# Mutations in a minibinder against an RlpA-like double-psi beta-barrel protein

The target is an RlpA-like double-psi beta-barrel domain-containing protein from Botryobasidium botryosum FD-172 SS1.

Target sequence: MFKNTLALVTLSTLAGLGASQIVGDITLYQLTYPESIHCGWSCPISGEWASVPQEIFDSYGCGVLVRLTYETAPFPTTVAPICDICTTCTDAEWEAPPVVFGELQHGTAPSLAVEYDI

Starting binder, 91 residues: SLEEEKEEVARLLQELIAINIQAKEDAMAYEESGGDPALKKKVKAESKRGIALIDKIMPKVEKYLDPEQKKKVKKRLNIMKNILTYYLNLQ

In silico complex, binder last:
């Protein structure tokens, strides 16, 4: 699309070259299950979902699938919907319940270096 | 011009992002299939293409990007290359 093409070229000159909201590098923290989540009943009861910074949530919203890849070999990858807003996170910090951690890493690491794409 | 070179880097990065996404989708499908040889071959081809594109982009990043942009883009390219190299070497 003309509008999308022009926007991509503009972003790539400054921000899009390494700060694209379509793909990025984050630190993923394990959260304990909260009393409520922003997106509510549409979200998997298993906790297979992501809590994202406000900027990401504003861009995509509830239920949008994100792909998460652990940046250490063998690079396990999982897909999960956006379900909550991490109000305490920086733009490079996401949170997810323990089930997502188990899909990416089988150890006891307190956080994971993860690539996301949406 | 410098601006034209930066725009070329941006176009190549867009192409690379598309290849990386496709390679991840096909790698997930390969794993879900229990090792489909056709999907393995496809993932390896995509990964080879992606790595070649990263190698083409990296010297342009070094030459044309501002220090802050250079640092960010090089980090992302290195992470992508690590992942695609793993996919290229799937048994």
């Amino acid at each position: 699309m003309f509008k999308n093409t022009l926007a991509l070229v503009t972003l790539s000159t400054l921000a899009g070259l390494g700060a694209s909201q379509i793909v990025g590098d984050i630190t993923l923290y394990q959260l304990t299950y909260p009393e409520s989540i922003h997106c509510g009943w549409s979200c998997p009861i298993s906790g297979e979902w992501a809590s994202v910074p406000q900027e990401i949530f504003d861009s995509y919203g509830c239920g949008v699938l994100v792909r998460l890849t652990y940046e250490t070999a063998p690079f396990p990858t999982t897909v999960a919907p956006i379900c909550d807003i991490c109000t305490t996170c920086t733009d490079a910090e996401w949170e997810a319940p323990p089930v997502v951690f188990g899909e990416l890493q089988h150890g006891t690491a307190p956080s994971l270096a993860v690539e996301y794409d949406i | 011009s410098l601006e034209e070179e930066k725009e070329e880097v941006a176009r190549l990065l867009q192409e690379l992002i598309a290849i990386n996404i496709q390679a991840k989708e096909d790698a997930m499908a390969y794993e879900e299939s229990g090792g489909d040889p056709a999907l393995k071959k496809k993932v390896k081809a995509e990964s080879k293409r992606g790595i070649a594109l990263i190698d083409k982009i990296m010297p342009k990043v070094e030459k044309y990007l501002d220090p802050e942009q250079k640092k960010k883009v090089k980090k992302r390219l290195n992470i992508m290359k690590n992942i695609l190299t793993y996919y290229l070497n799937l048994q």

The target site centres on strands bearing Val23, Asp25, Arg67, Thr69, Thr77, Val79, Glu115 and Asp117, with a loop carrying Glu71, Pro74 and Phe75. It thus mixes charged groups with nonpolar surface, and the binder meets it with its first and third helices. All structures and binding effects described here are computed predictions, not experimental findings.

## Trial 1: alanine 10 to leucine, methionine 28 to phenylalanine

Predicted affinity for this variant falls sharply from that of the starting design, and no reliable complex emerges. Binder Ala10 has no steady target contact, whereas Met28 rests against target Arg67, Thr77 and Val79. A rigid ring may fit there less well than flexible methionine, although the added bulk of Leu10 could also be responsible.

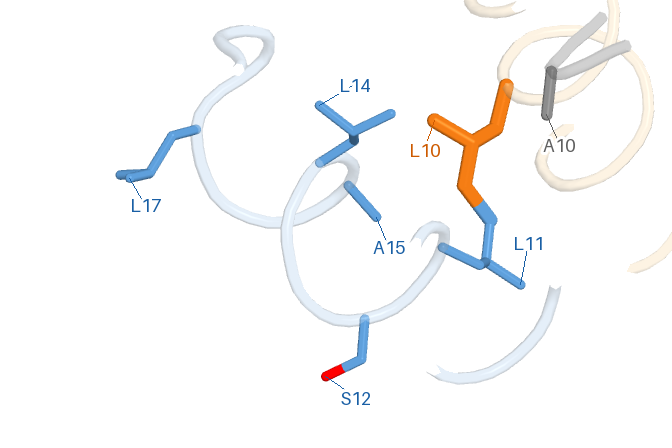
Alanine 10 to leucine near target Leu11, Leu14 and Leu17, with the old side chain gray, the new one orange and target residues blue. Here and below, any dashes link polar atoms that lie close in one sampled model; some don't hold up in repeat predictions, and the text doesn't count them.

## Trial 2: valine 9 to methionine, isoleucine 21 to methionine

The modelled association is on par with that of the starting design, which is retained. Binder position 9 makes no steady contact in either form. Met21 keeps the packing of Ile21 against target Asp117, reaches Ile22 and forms a backbone hydrogen bond with Arg67. The binder shifts, however, and its Glu25 loses a salt bridge to Arg67, so gains and losses may cancel.

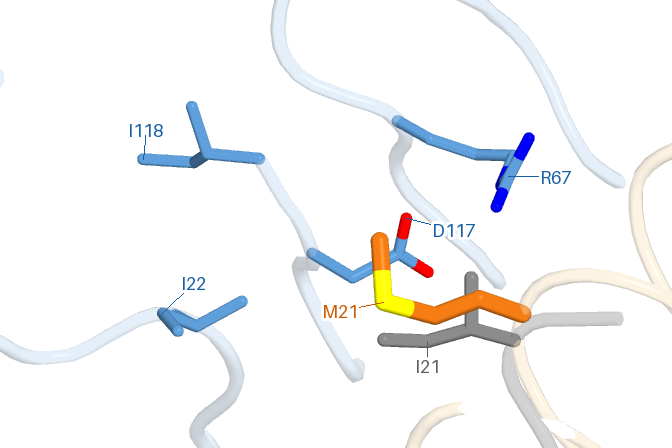
Isoleucine 21 to methionine, with target Ile22, Arg67 and Asp117.

## Trial 3: leucine 13 to phenylalanine, lysine 24 to isoleucine

This variant shows greatly reduced predicted binding and cannot be placed with confidence. In the starting design, binder Leu13 touches target Leu17, while Lys24 packs against Arg67 and Thr69, hydrogen-bonds to Thr69 and forms salt bridges with Glu115 and Asp117. Isoleucine cannot supply those polar interactions, a plausible cause, though the effect of Phe13 is not separated.

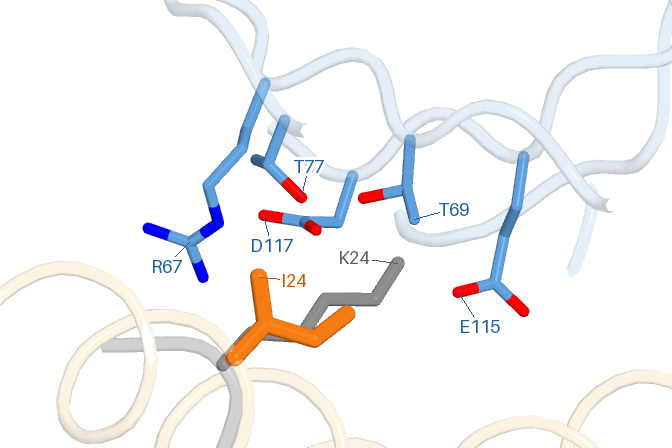
Lysine 24 to isoleucine, with target Arg67, Thr69, Glu115 and Asp117.

## Trial 4: isoleucine 17 to lysine, tyrosine 64 to arginine

The expected effect on affinity is beneficial, and this variant becomes the best design so far. Binder Ile17 packs against target Val23; Lys17 instead lies along Gln21 and Ile22 and donates a hydrogen bond to the Gln21 backbone. As the binder shifts, its Leu13 meets target Ile22 and its Lys75 pairs with Asp25. Position 64, in the second helix, has no steady contact before or after, but an indirect contribution remains possible.

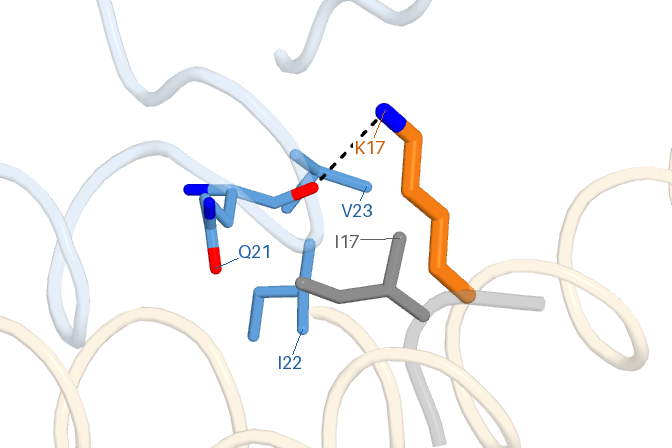
Isoleucine 17 to lysine, with target Gln21, Ile22 and Val23.

## Trial 5: lysine 17 to isoleucine, methionine 28 to tryptophan

These mutations make for a much worse predicted binder than the trial 4 design. Binder Ile17 returns to target Val23, giving up the hydrogen bond to Gln21. Trp28 retains Thr77 but loses methionine's contacts with Arg67 and Val79, suggesting that the indole is too bulky. The shifted binder also loses the contacts of its Leu13 with target Ile22, Lys75 with Asp25, and Arg76 with the Val23 backbone.

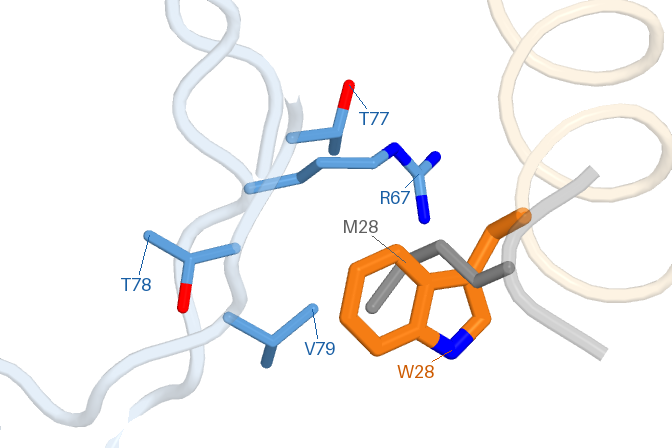
Methionine 28 to tryptophan, with target Arg67, Thr77 and Val79.

## Trial 6: lysine 17 to glutamate, isoleucine 79 to glutamine

Predicted affinity drops steeply, leaving no dependable binding mode. Binder Glu17 cannot donate the hydrogen bond that lysine offers the target Gln21 backbone. Gln79 puts a polar amide where isoleucine, in the third helix, packs against target Asp25 and Glu71. Either change could account for the result.

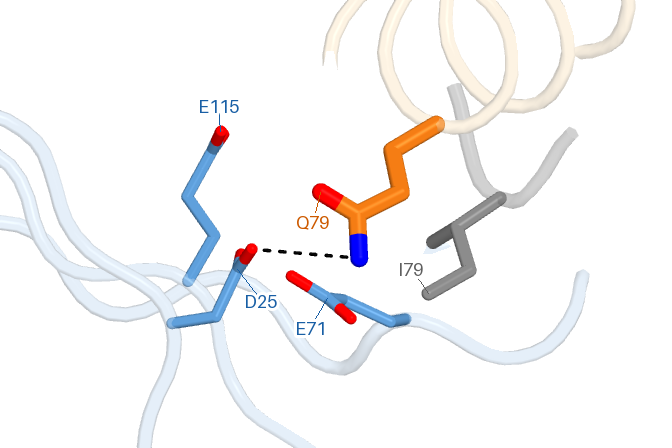
Isoleucine 79 to glutamine, with target Asp25, Glu71 and Glu115.

## Trial 7: leucine 77 to threonine, tyrosine 86 to glutamate

Association is strongly disfavored in the model relative to the best design so far, and its geometry is uncertain. Binder Leu77 contacts target Ile22, and Tyr86 lies against Pro74 and Phe75. Threonine is smaller and more polar than leucine, and glutamate replaces an aromatic face with a charge, so both probably weaken nonpolar packing.

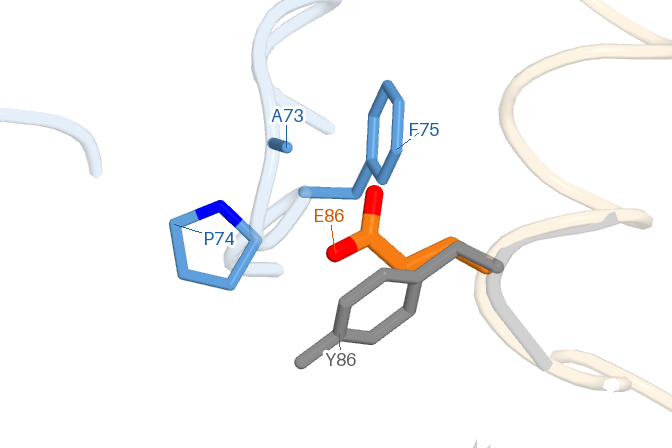
Tyrosine 86 to glutamate, laid onto the earlier design's pose, with target Ala73, Pro74 and Phe75.

## Trial 8: methionine 28 to glycine, lysine 75 to asparagine

The variant shows much weaker computed binding, without a credible placement on the target. Glycine removes the binder side chain covering target Arg67, Thr77 and Val79, and may loosen the helix. Neutral Asn75 cannot keep lysine's salt bridge to target Asp25. The two losses cannot be weighed separately.

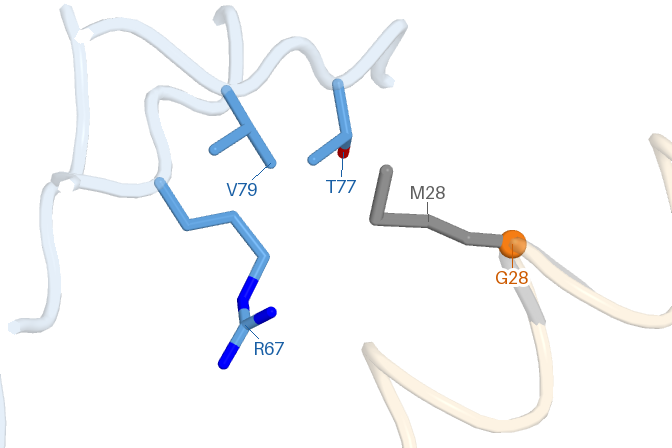
Methionine 28 to glycine, laid onto the earlier design's pose, with target Arg67, Thr77 and Val79.

## Trial 9: isoleucine 79 to leucine, isoleucine 83 to leucine

The predicted effect on affinity is severely detrimental, and no well-defined complex forms. Binder Ile79 packs against target Asp25 and Glu71, and Ile83 against Phe75. Leucine preserves size and hydrophobicity while moving the branch point, so shape may matter at one or both positions. The contacts alone do not explain so large a change.

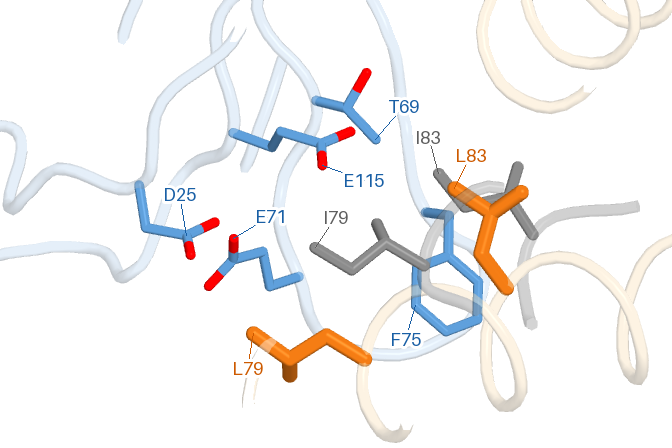
Isoleucines 79 and 83 to leucine, with target Asp25, Glu71 and Phe75.

## Trial 10: lysine 17 to leucine, glutamine 69 to tryptophan

This pair makes for a worse predicted binder, so the trial 4 design stands. Binder Leu17 trades target Gln21 and Ile22 for Ala15 and Val23. Gln69 grazes target Leu14 and Gly18, whereas Trp69 finds no steady partner. In the shifted complex, binder Arg76 leaves the target Val23 backbone for salt bridges with Asp25 and Glu115, while binder Leu13 and Lys75 lose their partners. New salt bridges evidently do not guarantee a better prediction.

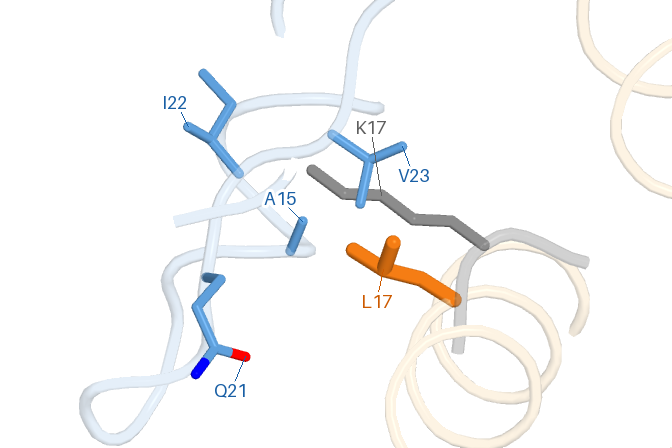
Lysine 17 to leucine, with target Ala15, Gln21, Ile22 and Val23.

## Trial 11: leucine 13 to arginine, lysine 24 to leucine

Predicted affinity goes down markedly, and the binder's position is unresolved. Arg13 introduces a charge where binder leucine meets target Ile22. Leu24 forfeits lysine's bonds to target Thr69, Glu115 and Asp117. As in trial 3, a hydrocarbon seems ill suited to these polar groups, but position 13 again changes alongside it.

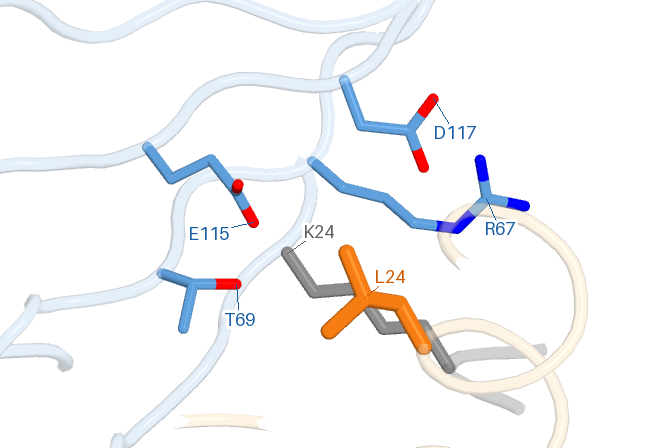
Lysine 24 to leucine, with target Arg67, Thr69, Glu115 and Asp117.

## Trial 12: asparagine 20 to histidine, isoleucine 21 to valine

Modelled association is favored over the trial 4 design, and both mutations are carried forward. Binder Asn20 only brushes target Val23 and Glu115, whereas His20 packs against Glu115 and hydrogen-bonds to it. Ile21 skims target Arg67 and Asp117; the smaller Val21 settles against Gln21 and Asp117.

With the accompanying shift, binder Lys17 exchanges target Ile22 for Val23, Leu13 also leaves Ile22, and Arg76 replaces Lys75 as the partner of Asp25. The closer fit at positions 20 and 21 may offset the approach of binder Lys24 to the like charge of target Arg67.

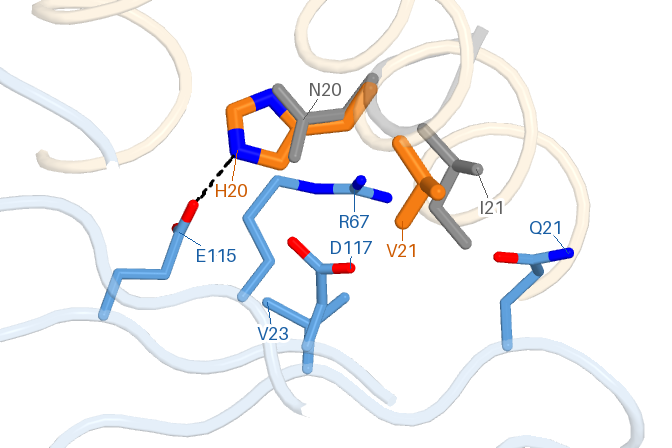
Asparagine 20 to histidine and isoleucine 21 to valine, with target Gln21, Glu115 and Asp117.

## Trial 13: valine 21 to isoleucine, asparagine 82 to proline

This variant shows reduced predicted binding relative to the trial 12 design. Binder Ile21 adds target Val23 to valine's contacts, and position 82 hardly touches Phe75 in either form. In the altered pose, binder Ile79 gains target Asp25, but Glu25 loses its salt bridge to Arg67 and Met80 leaves Val23. Proline may distort the third helix, so the result does not establish a preference for valine.

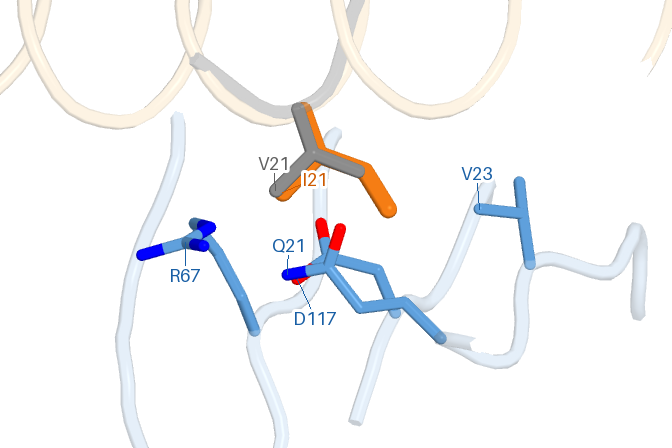
Valine 21 to isoleucine, with the old binder laid onto the new pose, beside target Gln21, Val23 and Asp117.

## Trial 14: glutamine 14 to lysine, arginine 76 to tyrosine

The computed effect on affinity is strongly detrimental, with no trustworthy pose. Binder Gln14 has no steady contact in the best design so far, while Arg76 forms salt bridges with target Asp25 and Glu115. Tyrosine cannot balance these acids, making it the likelier cause.

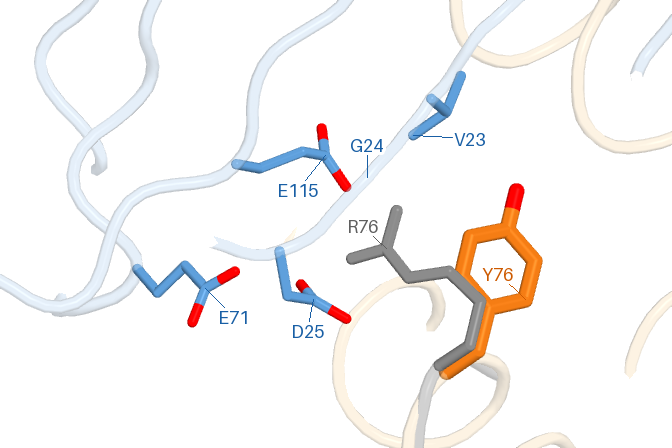
Arginine 76 to tyrosine, laid onto the earlier design's pose, with target Asp25, Glu71 and Glu115.

## Trial 15: glutamate 7 to glutamine, arginine 76 to aspartate

These mutations make for a far worse predicted binder, again lacking a clear binding mode. Binder Glu7 has no lasting target contact. Asp76 removes the salt bridges to target Asp25 and Glu115 and probably repels both. Together with trial 14, this suggests that the acidic patch needs a positive partner.

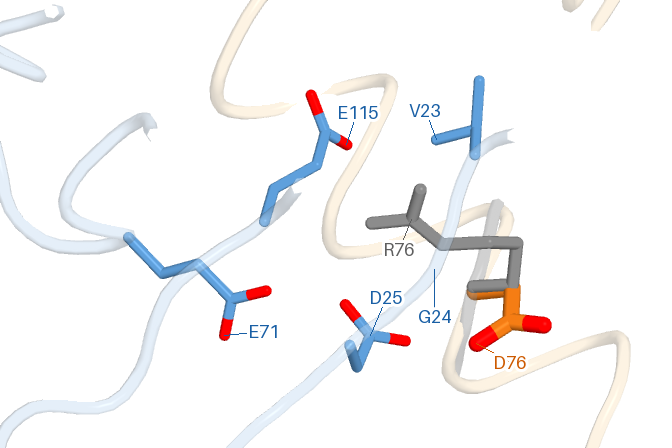
Arginine 76 to aspartate, laid onto the earlier design's pose, with target Asp25, Glu71 and Glu115.

## Trial 16: lysine 17 to isoleucine, alanine 27 to methionine

Predicted affinity rises over that of the trial 12 design, and both mutations are kept. Binder Lys17 packs against target Gln21 and Val23, while Ile17 touches only Val23, a natural nonpolar partner. Position 27 makes no steady contact in either form, and binder Met80 leaves Val23 as the pose shifts. These contacts do not explain the gain. The acceptance of Ile17 does point toward Trp28 as the problem in trial 5, although the surrounding sequence differs.

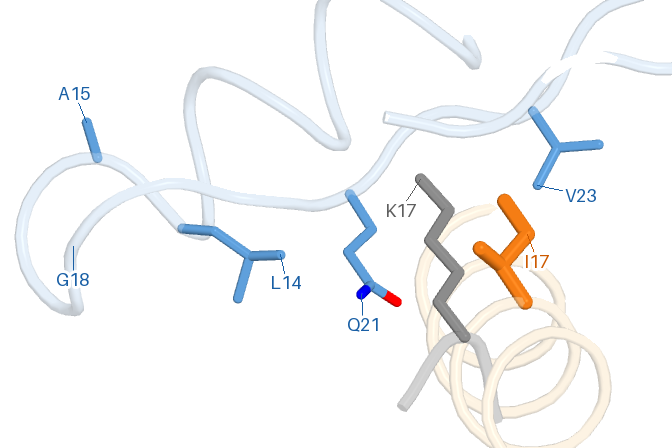
Lysine 17 to isoleucine, with target Gln21 and Val23.

## The final design

The trial 16 variant is the best overall, with a confidently modelled interface and far better predicted binding than the starting design. It differs from the start at His20, Val21, Met27 and Arg64.

Final sequence: SLEEEKEEVARLLQELIAIHVQAKEDMMAYEESGGDPALKKKVKAESKRGIALIDKIMPKVEKRLDPEQKKKVKKRLNIMKNILTYYLNLQ

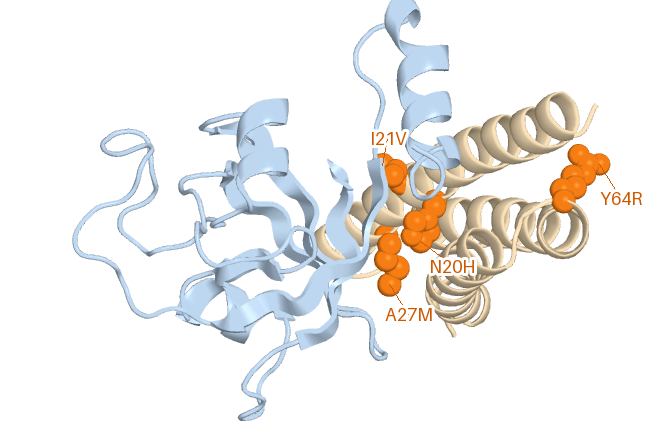
The final complex, with the target pale blue, the binder pale orange and side chains that differ from the start as orange spheres.

## What the target wants from a binder

The predictions favor long, positive side chains facing the target's acids: binder Lys24 at Glu115 and Asp117, with a hydrogen bond to Thr69, and Arg76 at Asp25, Glu71 and Glu115. Binder His20 adds a hydrogen bond to Glu115, and Glu25 pairs with target Arg67.

Around these polar contacts, the models favor well-fitted nonpolar packing. On the first helix, binder Ile17 meets target Val23, compact Val21 meets Asp117, and flexible Met28 covers Arg67, Thr77 and Val79. On the third, binder Ile79 meets target Glu71, Ile83 meets Phe75, and aromatic Tyr86 lies against the loop from Ala73 to Phe75.

The predictions argue against hydrocarbons at binder position 24, loss of positive charge at 76, aromatic rings or glycine at 28, leucine at both 79 and 83, an acid at 86, and proline within the third helix. Because every trial pairs mutations, these preferences remain inferences, best supported at positions 24, 28 and 76, where different replacements repeatedly accompany large predicted losses.